# Recognition of a DinB-like domain by a minibinder

A tryptophan in a loop offers its broad indole ring at the binding site of a DinB-like domain-containing protein from Actinomycetes. Elsewhere, the site presents further aromatic rings, acidic side chains and an arginine-rich loop. This protein is the target of a 63-residue minibinder. Every structure and binding effect described here is a computer prediction, not a measurement.

Target sequence: MSEAPGSPGPGTRPDPHPGPVTADDVRDVVRAAVVVLRGAGEADWDVRAGSLEWSCWETVEHLADDLFAYAAQLGPEQPPSDREVPFVWSPRRPGGPANVVFADRAAGAAGLVQVLEASGALLTAMVCTAPPDVRSHHVFGASDPEGFAAMGVVETLVHLHDVAEGLGVRWEPDAGLCGRVLARLFPDAPTDTGPWPTLLWATGRGELSGRARLTRWRWHGAPRG

Starting binder: MTPQERAALEEARYQFRHPHSQPYDDDSLIPFGDLGLDITYAEVKKQKTVEDLLALVKEKLGI

The tryptophan, target Trp89, meets binder Arg13, Phe16, Arg17 and Val50. The binder's first helix also sets Tyr14 against target Val139 and Phe140, while the following loop and strand run along target Arg213 to Trp217. Each candidate derives from the best design so far, called the template, and is compared with it. All mutations are in the binder.

## 1. Q22Y and P31E

With Q22Y and P31E, the binder is predicted to bind about as before. In the binder's loop, Gln22 only grazes target Leu52, whereas tyrosine lies against Ser51, Leu52 and Arg205. In the first strand, Glu31 keeps proline's contact with target Arg216 and adds a salt bridge. The extra contacts bring no clear advantage, and neither mutation is kept.

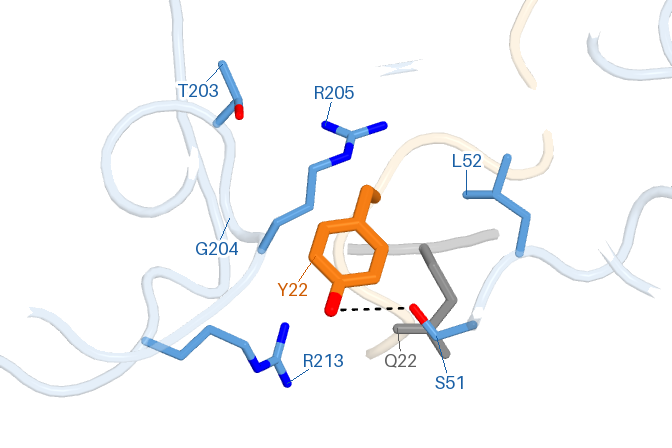
Q22Y near target Ser51, Leu52 and Arg205, with the old side chain gray, the new one orange and target residues blue. Only one of the repeated predictions is pictured each time, with dashes for its possible hydrogen bonds; the text goes by what most predictions agree on, which may be fewer bonds.

## 2. F16V and S21K

The computed consequence of F16V and S21K is weakened binding. In the template's first helix, Phe16 rests on target Trp89 and Ser21 brushes target Leu52 and Trp54. The candidate cannot be placed reliably on the target. Valine may be too short to replace the aromatic ring, or lysine may fit poorly, but the two effects cannot be separated. The template stands.

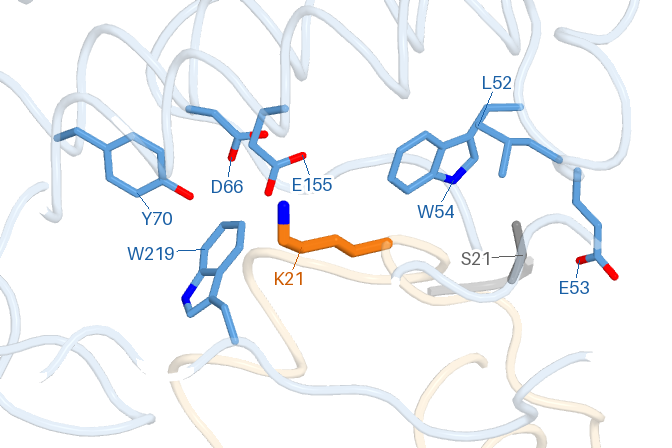
S21K overlaid on the template's pose, near target Leu52, Glu53 and Trp54.

## 3. Y14R and D25S

The Y14R and D25S mutant looks, as modelled, like a long step backward. It gives up the helical Tyr14 ring against target Val139 and Phe140, along with the salt bridge from loop residue Asp25 to target Arg213. No dependable binding geometry emerges. Arginine plausibly suits that nonpolar patch poorly, although either mutation could be responsible, and both are dropped.

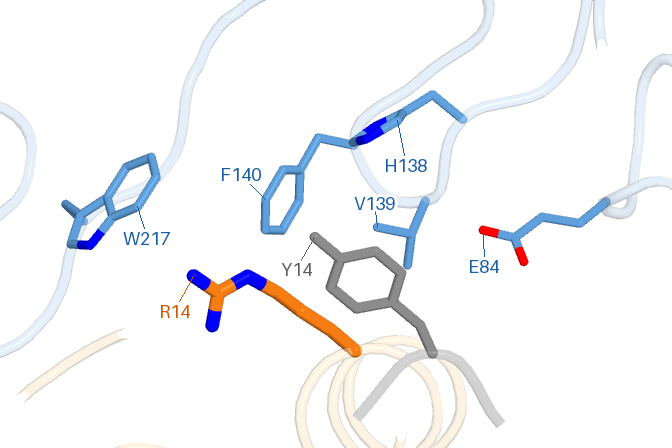
Y14R beside target His138, Val139 and Phe140.

## 4. P19A

For P19A, the predicted effect on binding is favorable. Binder Pro19 scarcely reaches target Gly95, and alanine makes no lasting contact. Nearby, binder Gln22 gains a hydrogen bond to target Arg205, while binder Pro23 leaves target Gly204. Proline lacks the amide hydrogen used in helical bonding, so alanine may let the end of the first helix settle better. This candidate becomes the template.

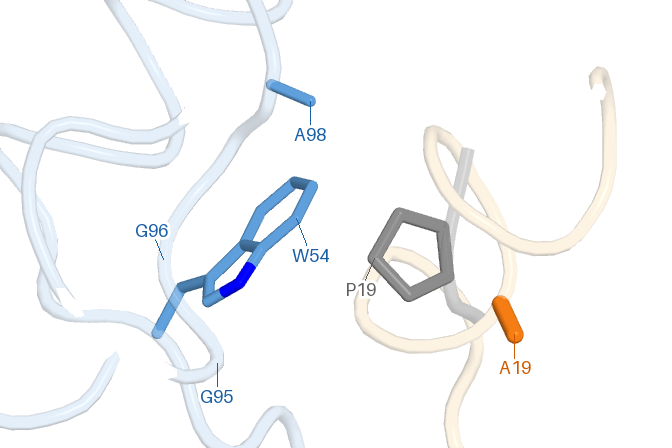
P19A with target Trp54, Gly95, Gly96 and Ala98.

## 5. E10L

With E10L, the binder is expected to hold the target far less avidly. In this template, Glu10 of the first helix makes only glancing contact with target His137 and Val139, yet the leucine candidate has no trustworthy bound arrangement. Such light contacts do not explain the loss, though the position may prefer a polar side chain. Glutamate stays.

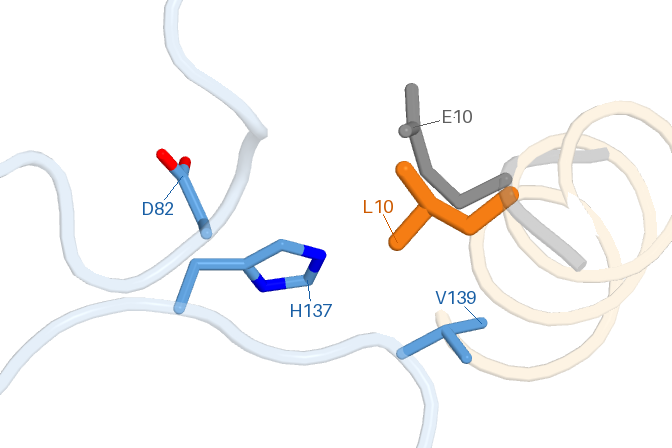
E10L overlaid on the template's pose, near target Asp82, His137 and Val139.

## 6. Y14L

The predicted consequence of Y14L is greatly weakened binding. Leucine retains hydrophobic character where binder Tyr14 meets target Val139 and Phe140, but no convincing complex results. Together with the arginine candidate, this suggests that the patch needs the reach and flat face of tyrosine. The mutation is discarded.

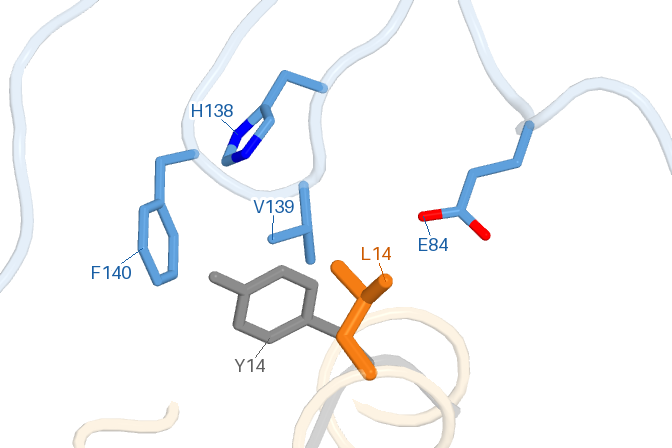
Y14L overlaid on the template's pose, beside target His138, Val139 and Phe140.

## 7. L29Q and T40P

The L29Q and T40P mutant looks like an improvement in the predictions. In the first strand, Leu29 skims target Thr215 and Arg216, and glutamine skims only Arg216. Position 40, in the second strand, has no stable contact before or after.

The larger changes lie elsewhere. Binder Asp34 and Asp38 gain salt bridges to target Arg218 and Arg216, respectively, and binder Asp26 escapes the like charge of target Glu53, although binder Gln22 loses its bond to target Arg205. The pair may adjust the strands so that acidic groups meet the arginine-rich loop. Both enter the template.

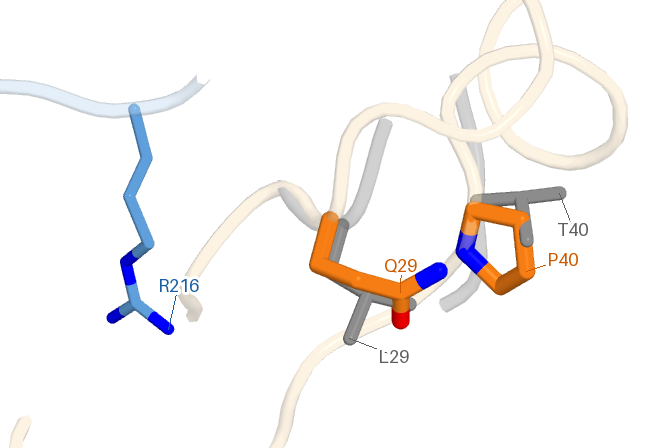
L29Q and T40P with target Arg216.

## 8. Q4K and Q47Y

For Q4K with Q47Y, the computed effect on binding is strongly unfavorable. Neither position, one in the first helix and one in a loop, engages the target before or after. Binder Asp34 loses its bridge to target Arg218, and binder Pro23 leaves target Leu52. Target Glu53 gains a hydrogen bond from binder His20 but again lies near binder Asp26. The harm appears indirect, and neither mutation is retained.

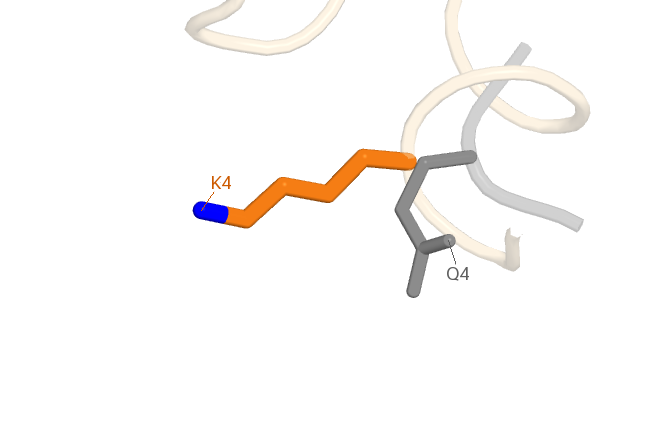
Q4K, with no target residue close enough to be drawn.

## 9. S28Q and G33I

With S28Q and G33I, the binder is predicted to bind far less avidly. Both loop positions go from marginal to substantial contact: Gln28 lies against target Thr215 and hydrogen-bonds to its backbone, while Ile33 meets target Phe140 and Arg218. However, binder Phe16 leaves target Trp89, binder Arg17 loses its bond to the target Ala98 backbone, and binder Pro23 leaves target Leu52. Added bulk may lever the first helix out of place. The template is unchanged.

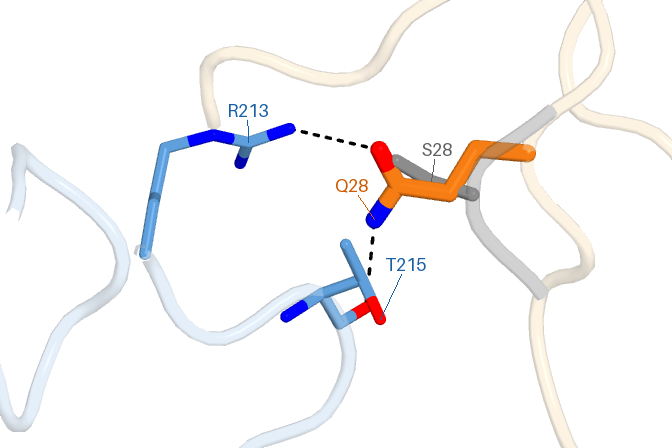
S28Q near target Arg213 and Thr215.

## 10. H20N and Q29D

The modelled consequence of H20N and Q29D is much weaker binding. Helical His20 lies against target Trp54 and Gly95; asparagine keeps the first contact and hydrogen-bonds to the Gly95 backbone. Strand position 29 shifts its faint contact from target Arg216 to Thr215. Binder Arg6 gains a bridge to target Asp82, close to the like charge of Arg83, and binder Pro31 leaves target Arg216. Again binder Phe16 loses target Trp89 and binder Arg17 its bond to target Ala98, which may outweigh the gains. Both mutations are set aside.

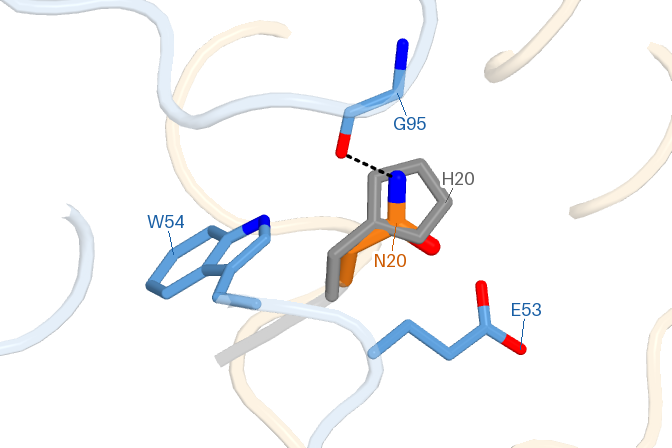
H20N with target Glu53, Trp54 and Gly95.

## 11. K58E

The K58E mutant looks like a step backward in predicted binding. Neither side chain at this third-helix position holds the target. Even so, binder Phe16 parts from target Trp89, and binder Arg17 loses its bonds to target Asp65 and Ala98. The contacts do not reveal how the charge reversal acts on them. Lysine stays.

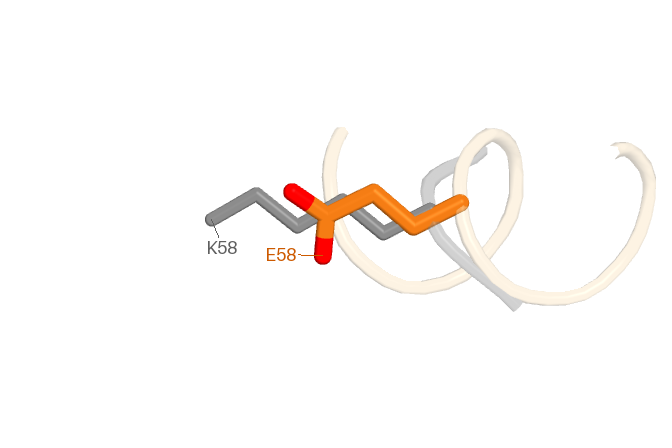
K58E, with no target residue near enough to appear.

## 12. E5Q, E11A, I30V and D38E

For E5Q, E11A, I30V and D38E together, the predicted effect is strongly favorable. Helix position 5 and strand position 30 remain without persistent contacts. In the first helix, Ala11 surrenders glutamate's bridge to target Arg218 and most of its contact with Val139. In the second strand, the longer Glu38 keeps the bridge to target Arg216 and now also lies against it.

Binder Arg6 settles against target Asp82 and the like-charged Arg83, while binder Pro31 leaves target Arg216 and binder Lys45 loses its bridge to target Glu53. These mixed changes do not clearly explain so large a gain, and no single mutation can be credited. All four pass into the template.

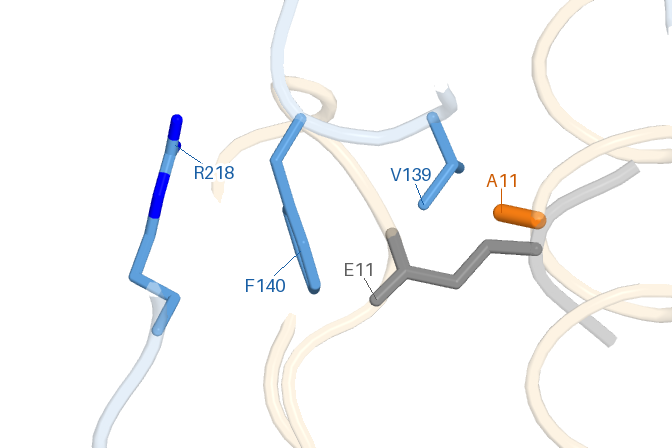
E11A beside target Val139, Phe140 and Arg218.

## 13. R17M

With R17M, the binder is expected to bind much as before. Helical Arg17 forms salt bridges with target Asp65 and Glu84, bonds to the Ala98 backbone and leans on Trp89. Methionine offers only packing, against target Trp89 and Ala98. Binder Glu10 also escapes the like charge of target Glu84, while binder Gln22 loses packing with target Trp217. Arginine's polar bonds may do little more than repay the cost of shedding water. The template keeps Arg17.

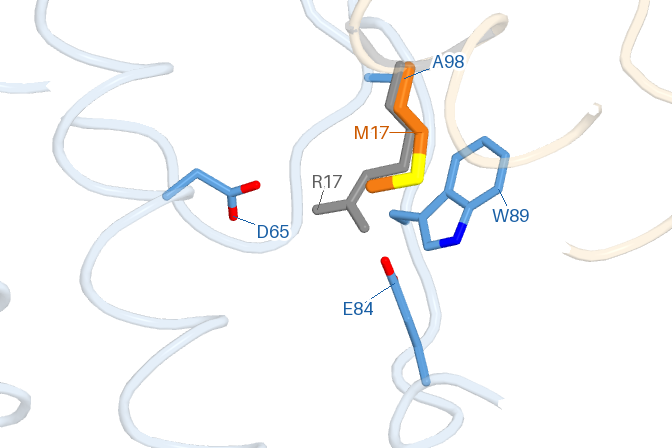
R17M among target Asp65, Glu84, Trp89 and Ala98.

## 14. E10M and E38D

The computed consequence of E10M and E38D is sharply weakened binding. Binder Glu10 now rests against target Arg83 and His137 and hydrogen-bonds to the Glu84 backbone, while binder Glu38 pairs with target Arg216. The candidate has no reliable placement. Earlier templates tolerate Asp38, and leucine at position 10 also fares badly, so suspicion falls on methionine, without proof. Neither mutation is kept.

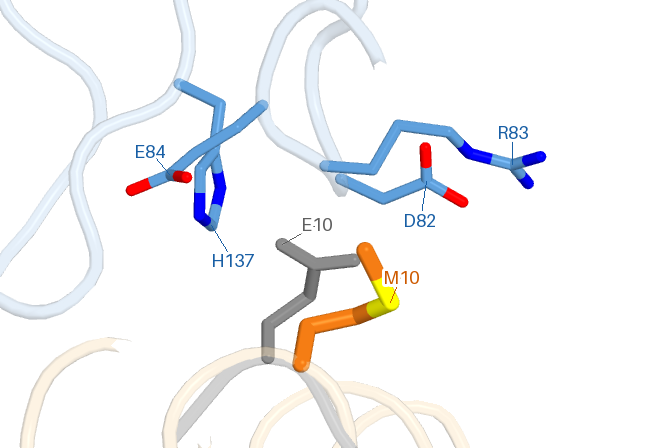
E10M overlaid on the template's pose, near target Arg83, Glu84 and His137.

## 15. R6Q and E10K

The R6Q and E10K mutant looks about even with the template in predicted binding. In the first helix, Gln6 gives up arginine's packing against target Asp82 and Arg83, along with the repulsion from Arg83. Lys10 trades glutamate's contacts, including the like-charge approach to target Glu84, for a hydrogen bond to the target Asp82 backbone. Polarity may therefore matter more than the sign of the charge at position 10. The template stands.

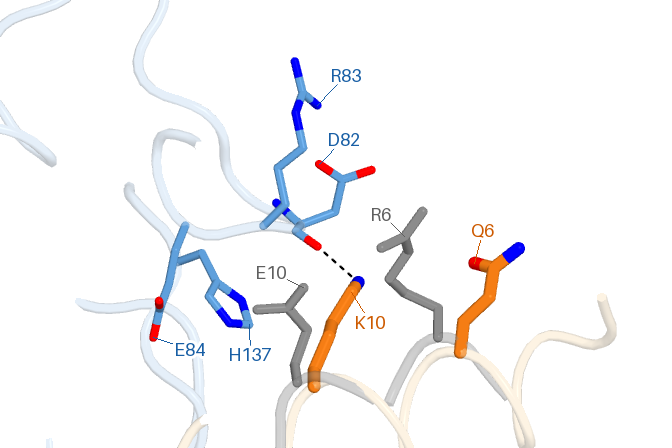
E10K and R6Q with target Asp82, Arg83, Glu84 and His137.

## 16. E10T, S21F, Q29Y and E38W

For E10T, S21F, Q29Y and E38W, the predicted net effect is roughly neutral. The small, polar Thr10 retains only light contacts. At the helix end, Phe21 keeps serine's contact with target Trp54, extends to Thr59, His62, Leu63 and His159, and moves its backbone hydrogen bond from target Arg205 to His159. Tyr29 preserves the backbone pairing with target Thr215 and the contact with Arg216. Trp38 exchanges a salt bridge for packing along target Arg216, Trp217 and Arg218.

Among other shifts, binder His18 gains a bond to target Asp66, and binder Arg17 loses its bridge to target Glu84. Gains and losses may cancel, and none of the four is adopted.

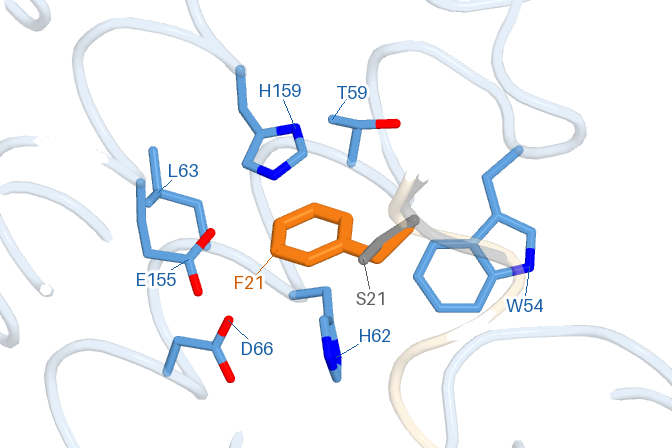
S21F among target Trp54, Thr59, His62, Leu63 and His159.

## The resulting design

Candidate 12 is the best overall, with predicted binding far better than that of the starting design. It carries E5Q, E11A, P19A, L29Q, I30V, D38E and T40P, and its interface is modelled with confidence.

Final binder: MTPQQRAALEAARYQFRHAHSQPYDDDSQVPFGDLGLEIPYAEVKKQKTVEDLLALVKEKLGI

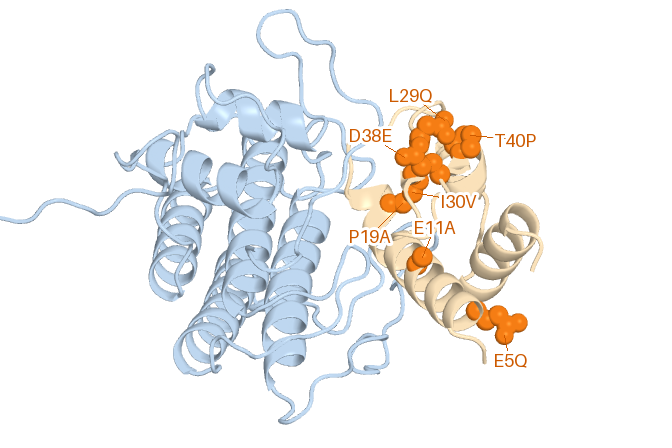
The final complex, with the target pale blue, the binder pale orange and side chains that differ from the start as orange spheres.

## What the target asks of a binder

The predictions favor a first helix bearing two aromatic rings: Tyr14 against target His138, Val139 and Phe140, and, on less direct evidence, Phe16 against target Trp89. Binder position 17 accepts arginine or methionine, both long enough to reach that tryptophan. Position 10 appears to need a polar side chain, and alanine is preferred to proline at 19.

Along the target's arginine-rich loop, the favored design pairs binder Asp25, Asp34 and Glu38 with target Arg213, Arg218 and Arg216, respectively, although tryptophan at 38 is tolerated alongside other mutations. Binder Gln29 adds a backbone hydrogen bond with target Thr215.

The predictions argue against nonpolar residues at binder position 10, leucine at 14, glutamate at 58, and enlarging 28 and 33 together. Even positions away from the interface call for care, and new contacts are a poor trade when binder Phe16 leaves target Trp89.